# Tuning an antibody Fv against a Pseudomonas NIPSNAP family protein

Target sequence: MITCHVKYIVDPFQLPAFEAYSRQWIGLVTRMGGQHHGYFLPAEGANNIAYCLFSFPSLAAYEQYRRQAETDPECIAAVATATEQRFILSYERSFLKPLLG

Starting Fv: VH: DVQLQESGPGLVKPSQSLSLTCSVTGYSISSGYVWSWIRQFPGNKLEWMGYISPRGRTNFNPSLKSRFSITRDTSKNQFFLKLNSVTTEDTATYYCTREELFNIAFAFWGQGTSVTVSS VL: DIQLTQTTSSLSASLGDRVTISCRASQDINGVVNWYQQKPDGTVKLLIYYASNLHSGVPSRFTASGSGRDYSLAISNLEQEDIATYFCQQYGRRSFTFGGGTKLEIK

The target is a NIPSNAP family protein from Pseudomonas, possibly just one domain of it. The site includes a helical stretch from I76 to E84, a loop carrying R86 and I88, and a strand from L89 to E92, with I9 nearby. VH initially covers the helix and loop and pairs its CDR-H3 backbone with the strand, while VL touches L89, S90 and I9.

All structures and binding effects here are computed, and none is measured. Numbering runs sequentially along each chain. Binder residues are marked VH or VL, and unmarked residues belong to the target. Each mutant is made from, and compared with, the template, meaning the best design so far.

## Starting contacts on the helix and strand

VH F102Q ranks lower than the starting design. The phenylalanine lies between helix and strand, against V79, A82, I88 and Y91. Glutamine keeps only the packing and backbone hydrogen bond with Y91. A polar amide is probably a poor substitute for a ring among these mostly hydrophobic residues.

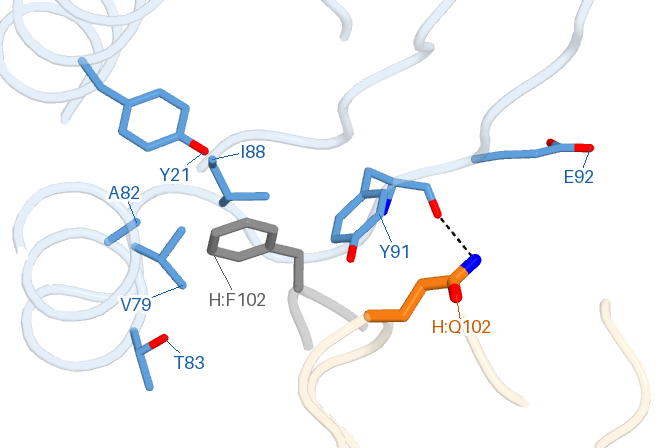
VH F102Q near target V79, A82, I88 and Y91, with the old side chain gray, the new one orange and target residues blue. Only one of the repeated predictions is pictured each time, with dashes for its possible hydrogen bonds; the text follows the consensus of the predictions, so the two can differ.

With VH R55Y, computed binding goes down sharply. The arginine in CDR-H2 touches A80, hydrogen bonds to T81 and forms a salt bridge with E84. The mutant has no reliable predicted pose, so there is no telling what tyrosine does in this background.

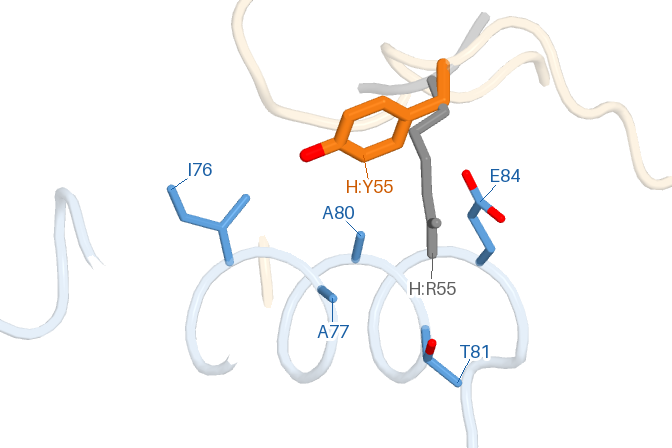
VH R55Y with target A80, T81 and E84.

VL Y50N is a much poorer predicted binder. The CDR-L2 tyrosine rests on I9 and S90, and without it the complex cannot be placed with confidence. Asparagine may be too short and polar to cover that surface. The starting design remains the template.

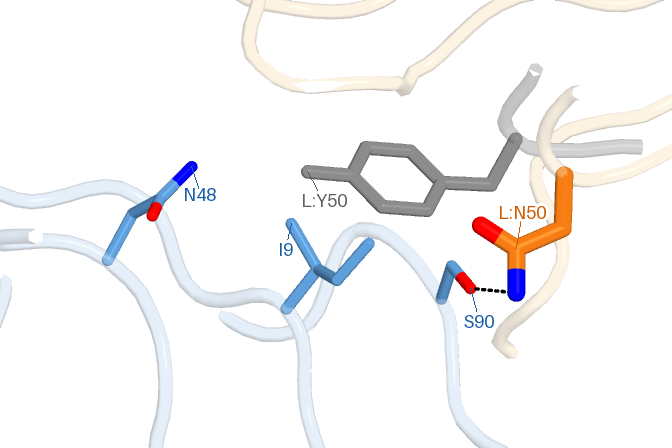
VL Y50N with target I9, N48 and S90.

## VH 32 at the helix and VH 103 at the strand

VH G32V scores above the template and replaces it. Glycine in CDR-H1 only grazes V79 and T83, whereas valine packs against I76 and V79 and makes a backbone hydrogen bond with T83. A small branched side chain seems to fill unused space on the hydrophobic helix face, outweighing a few contacts lost elsewhere.

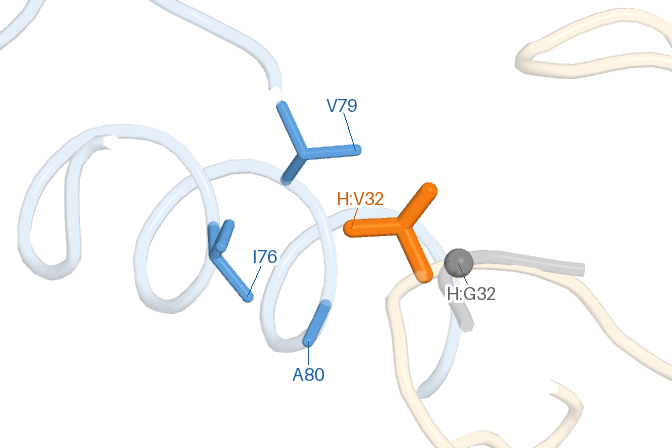
VH G32V with target I76, V79 and A80.

VH N103Q leaves computed binding about level. Both amides hydrogen bond to S90 and the backbone of Y91. The longer glutamine also leans on Y91, but this brings no clear benefit, and the change is not kept.

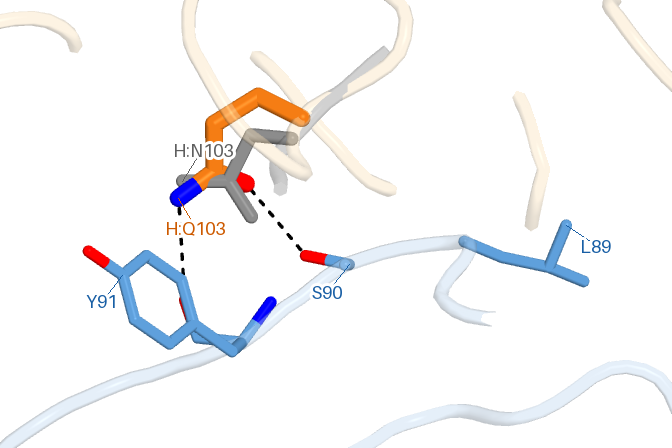
VH N103Q with target L89, S90 and Y91.

VH N103R ranks higher and joins the template. Arginine gives up the S90 hydrogen bond, keeps the one to the Y91 backbone, packs on Y91 and reaches E92 for a salt bridge. Framework residue VL Y49 now also packs against E92 and hydrogen bonds to it. Since extra length alone does little with glutamine, engaging this acid is the likely gain.

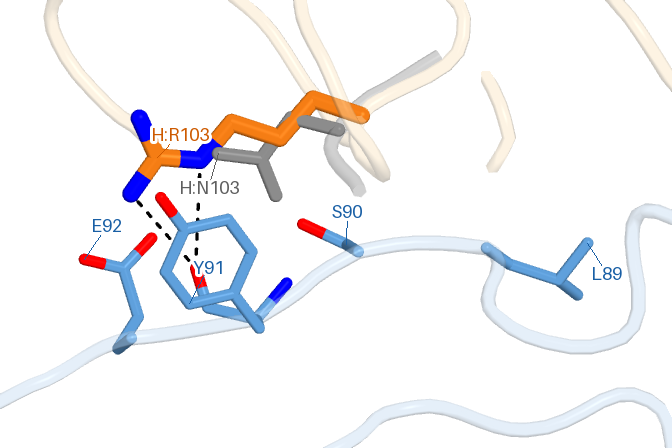
VH N103R with target S90, Y91 and E92.

The pair VH V32H and VL F96S scores below the template. Histidine still touches I76 and V79 and extends to A69, E70 and C75, but the backbone hydrogen bond with T83 goes, as does the packing of VH P54 on T83 and E84. VL F96 only brushes R86, and serine makes no lasting contact. The larger histidine may shift VH along the helix, or losing the VL ring may unsettle the Fv; the two effects cannot be separated.

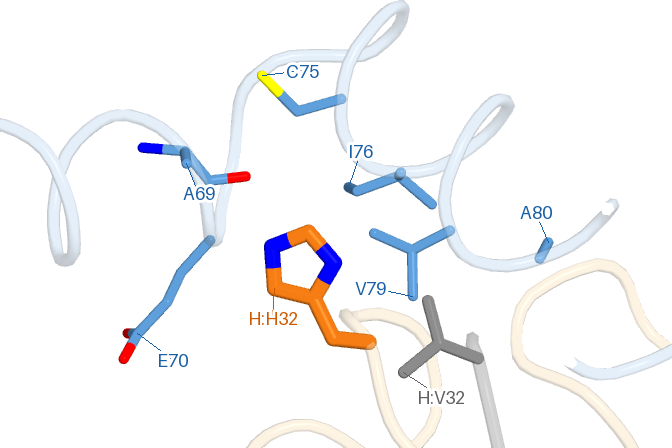
VH V32H with target A69, E70, C75, I76 and V79.

## The VL side of the strand, and the CDR-H2 and H3 loops

Combining VL Y49Q with VL Y91I sends computed binding far down. The first tyrosine holds E92 and the second hydrogen bonds to the backbone of L89. Neither replacement keeps a steady contact, and the salt bridge from VH R103 to E92 disappears too. Losing support at both ends of the strand could explain the size of the drop.

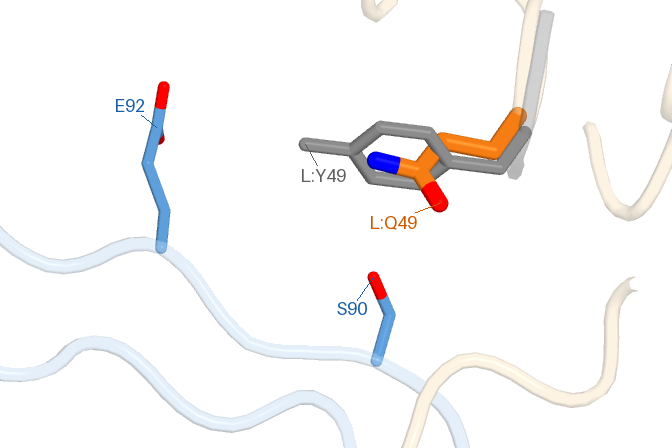
VL Y49Q with target S90 and E92.

VH L101V together with VL Y49F ranks lower. Valine packs on V79, as leucine does. Phenylalanine leaves E92 and only skims S90 and Y91, while VH R103 loses its salt bridge and its hydrogen bond to the Y91 backbone. The contacts point toward the VL change, though this mutant alone cannot establish that.

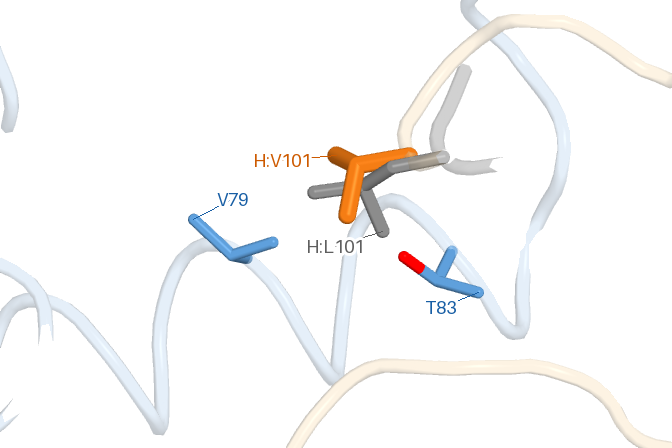
VH L101V with target V79 and T83.

VH P54V plus VH R103Q gives a far poorer predicted binder. Proline sits against A80, T83 and E84, while valine retains just A80, and VH V32 loses its backbone hydrogen bond with T83. Glutamine regains the S90 hydrogen bond but has no salt bridge to E92. Both the helix and strand contacts suffer, so both changes may contribute.

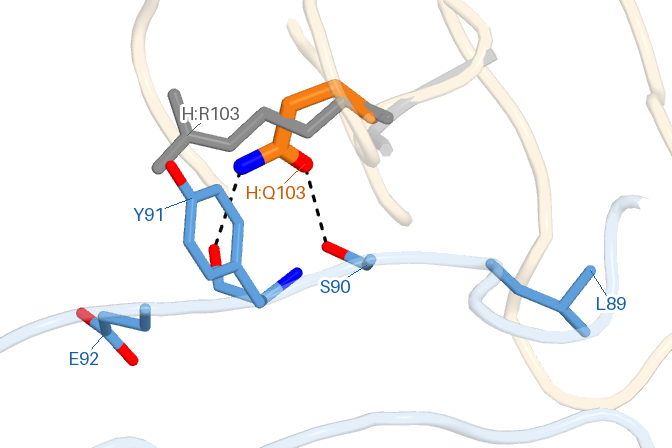
VH R103Q with target S90, Y91 and E92.

On its own, VL Y49F scores below the template, so the earlier drop does not require VH L101V. Removing just the hydroxyl costs the hydrogen bond and packing with E92, along with the VH R103 salt bridge. The tyrosine probably helps hold the glutamate where the arginine can meet it.

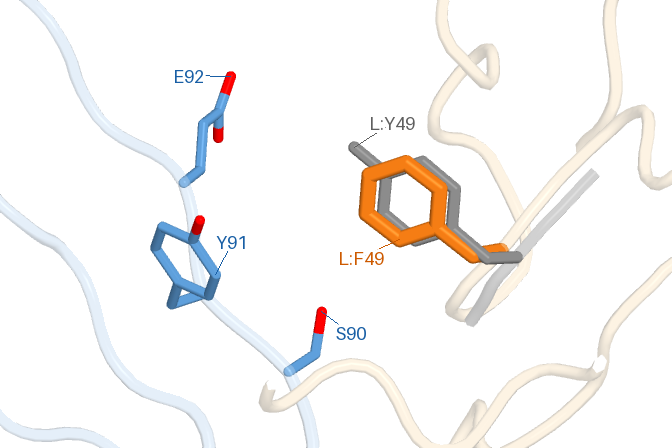
VL Y49F with target S90, Y91 and E92.

VH Y33D with VH S53V ranks about the same, and the template stays. Neither residue at VH 33 makes a persistent target contact. Valine at VH 53 keeps the packing on E84 but cannot make serine's hydrogen bond, suggesting that this bond is dispensable, unless the two changes offset each other.

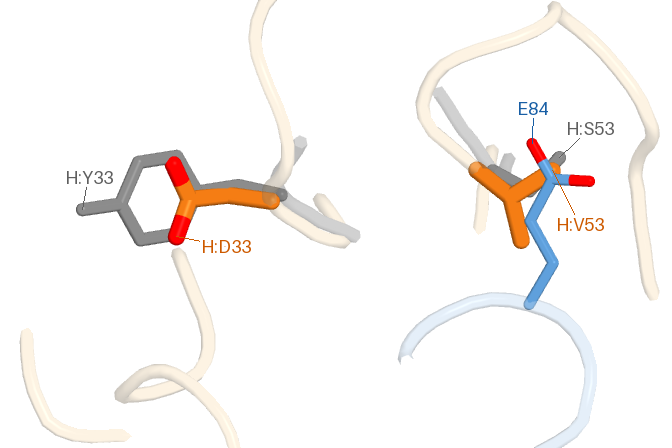
VH S53V and VH Y33D with target E84.

Computed binding goes down with VL Y49K. Lysine might look like a natural partner for E92, yet it settles on nothing in the target, and the VH R103 salt bridge is lost again. A flexible positive charge apparently cannot replace a hydroxyl held on a rigid ring.

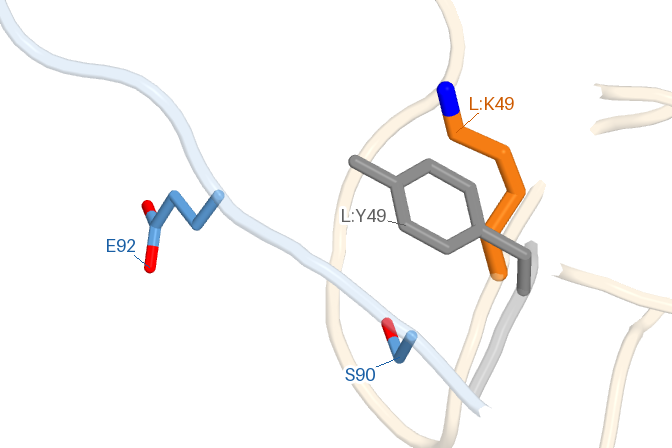
VL Y49K with target S90 and E92.

## CDR-H2 on the helix, CDR-L1 and H3 on the strand

VH R55Y combined with VL V32L is a better predicted binder, and both changes enter the template. Going in, VH R55 hydrogen bonds to T81 and the A77 backbone and no longer has its salt bridge with E84. Tyrosine lays its ring across A80, T81 and E84, keeping the hydrogen bond to T81 and the backbone one with E84. In CDR-L1, leucine packs on L89, which the shorter valine hardly reaches. VH F102 also picks up Y21, and VH I104 regains its backbone pairing with L89.

Broader packing is a plausible reason, but neither change can take the credit alone. The contrast with the earlier VH R55Y result could come from VL V32L or from the VH G32V and VH N103R now present.

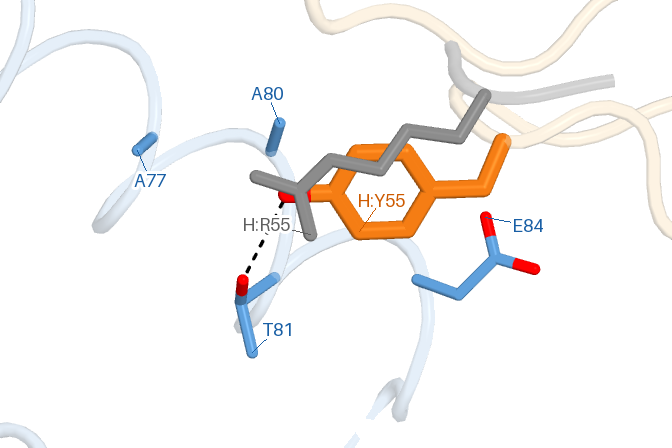
VH R55Y with target A77, A80, T81 and E84.

VH R103S ranks lower. Serine barely reaches L89 and S90, giving up arginine's contacts with Y91 and E92, and VL Y49 loses its hydrogen bond to E92 as well. This suggests that the arginine and tyrosine support each other.

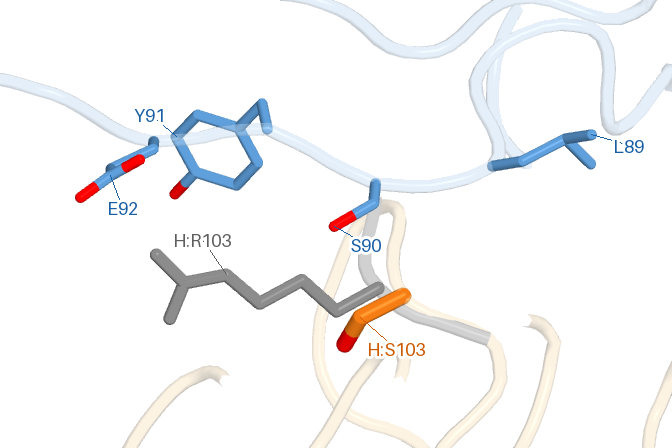
VH R103S with target L89, S90, Y91 and E92.

VH P54N scores far below the template. Proline packs against A80 and T83, whereas asparagine only grazes I76 and A80. The neighbours suffer too: VH V32 loses A80 and its backbone hydrogen bond with T83, and VH Y55 loses its hydrogen bond to T81. Proline likely supplies both a nonpolar surface and a loop shape that seats VH on the helix.

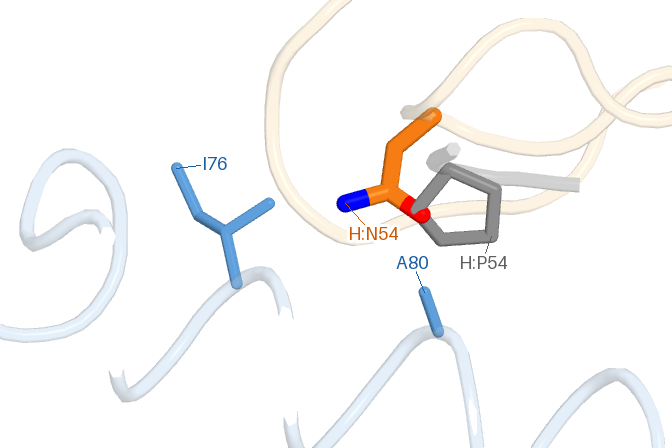
VH P54N with target I76 and A80, the old binder overlaid on the new pose.

## What the target wants from a binder

The best design carries VH G32V, VH R55Y, VH N103R and VL V32L. It ranks far higher than the start, with a confidently predicted interface.

Final Fv: VH: DVQLQESGPGLVKPSQSLSLTCSVTGYSISSVYVWSWIRQFPGNKLEWMGYISPYGRTNFNPSLKSRFSITRDTSKNQFFLKLNSVTTEDTATYYCTREELFRIAFAFWGQGTSVTVSS VL: DIQLTQTTSSLSASLGDRVTISCRASQDINGLVNWYQQKPDGTVKLLIYYASNLHSGVPSRFTASGSGRDYSLAISNLEQEDIATYFCQQYGRRSFTFGGGTKLEIK

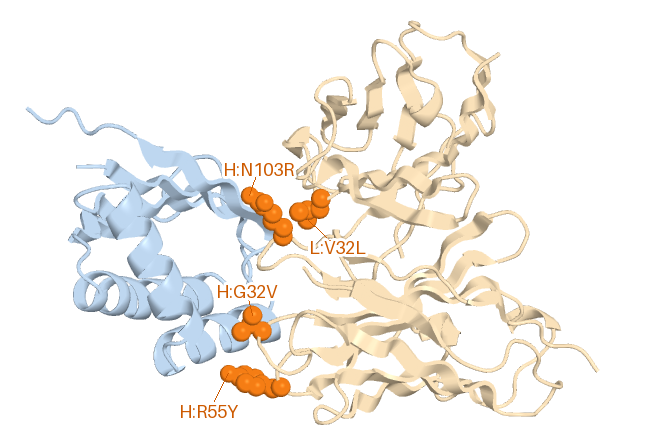
The whole final complex, with the target pale blue, the binder pale orange and side chains that differ from the start as orange spheres.

On the helix, the predictions favor compact nonpolar residues: valine at VH 32 against V79 and A80, and proline at VH 54 against A80 and T83. Tyrosine at VH 55 suits this surface in the final background, though not in the starting one. Between helix and strand, they favor the phenylalanine ring at VH 102.

Along the strand, they favor a long positive side chain at VH 103 and tyrosine at VL 49, both meeting E92, plus tyrosine at VL 50 over I9 and S90. Leucine at VL 32 covers L89, though its benefit is never isolated. The CDR-H3 backbone pairing and the salt bridges from VH R57 to E84 and VH E99 to R86 are present in both the starting and final designs, but are not tested directly.

The predictions argue against polar amides at VH 54, VH 102 and VL 50, against shortening VH R103, and against replacing VL Y49, even with phenylalanine or lysine.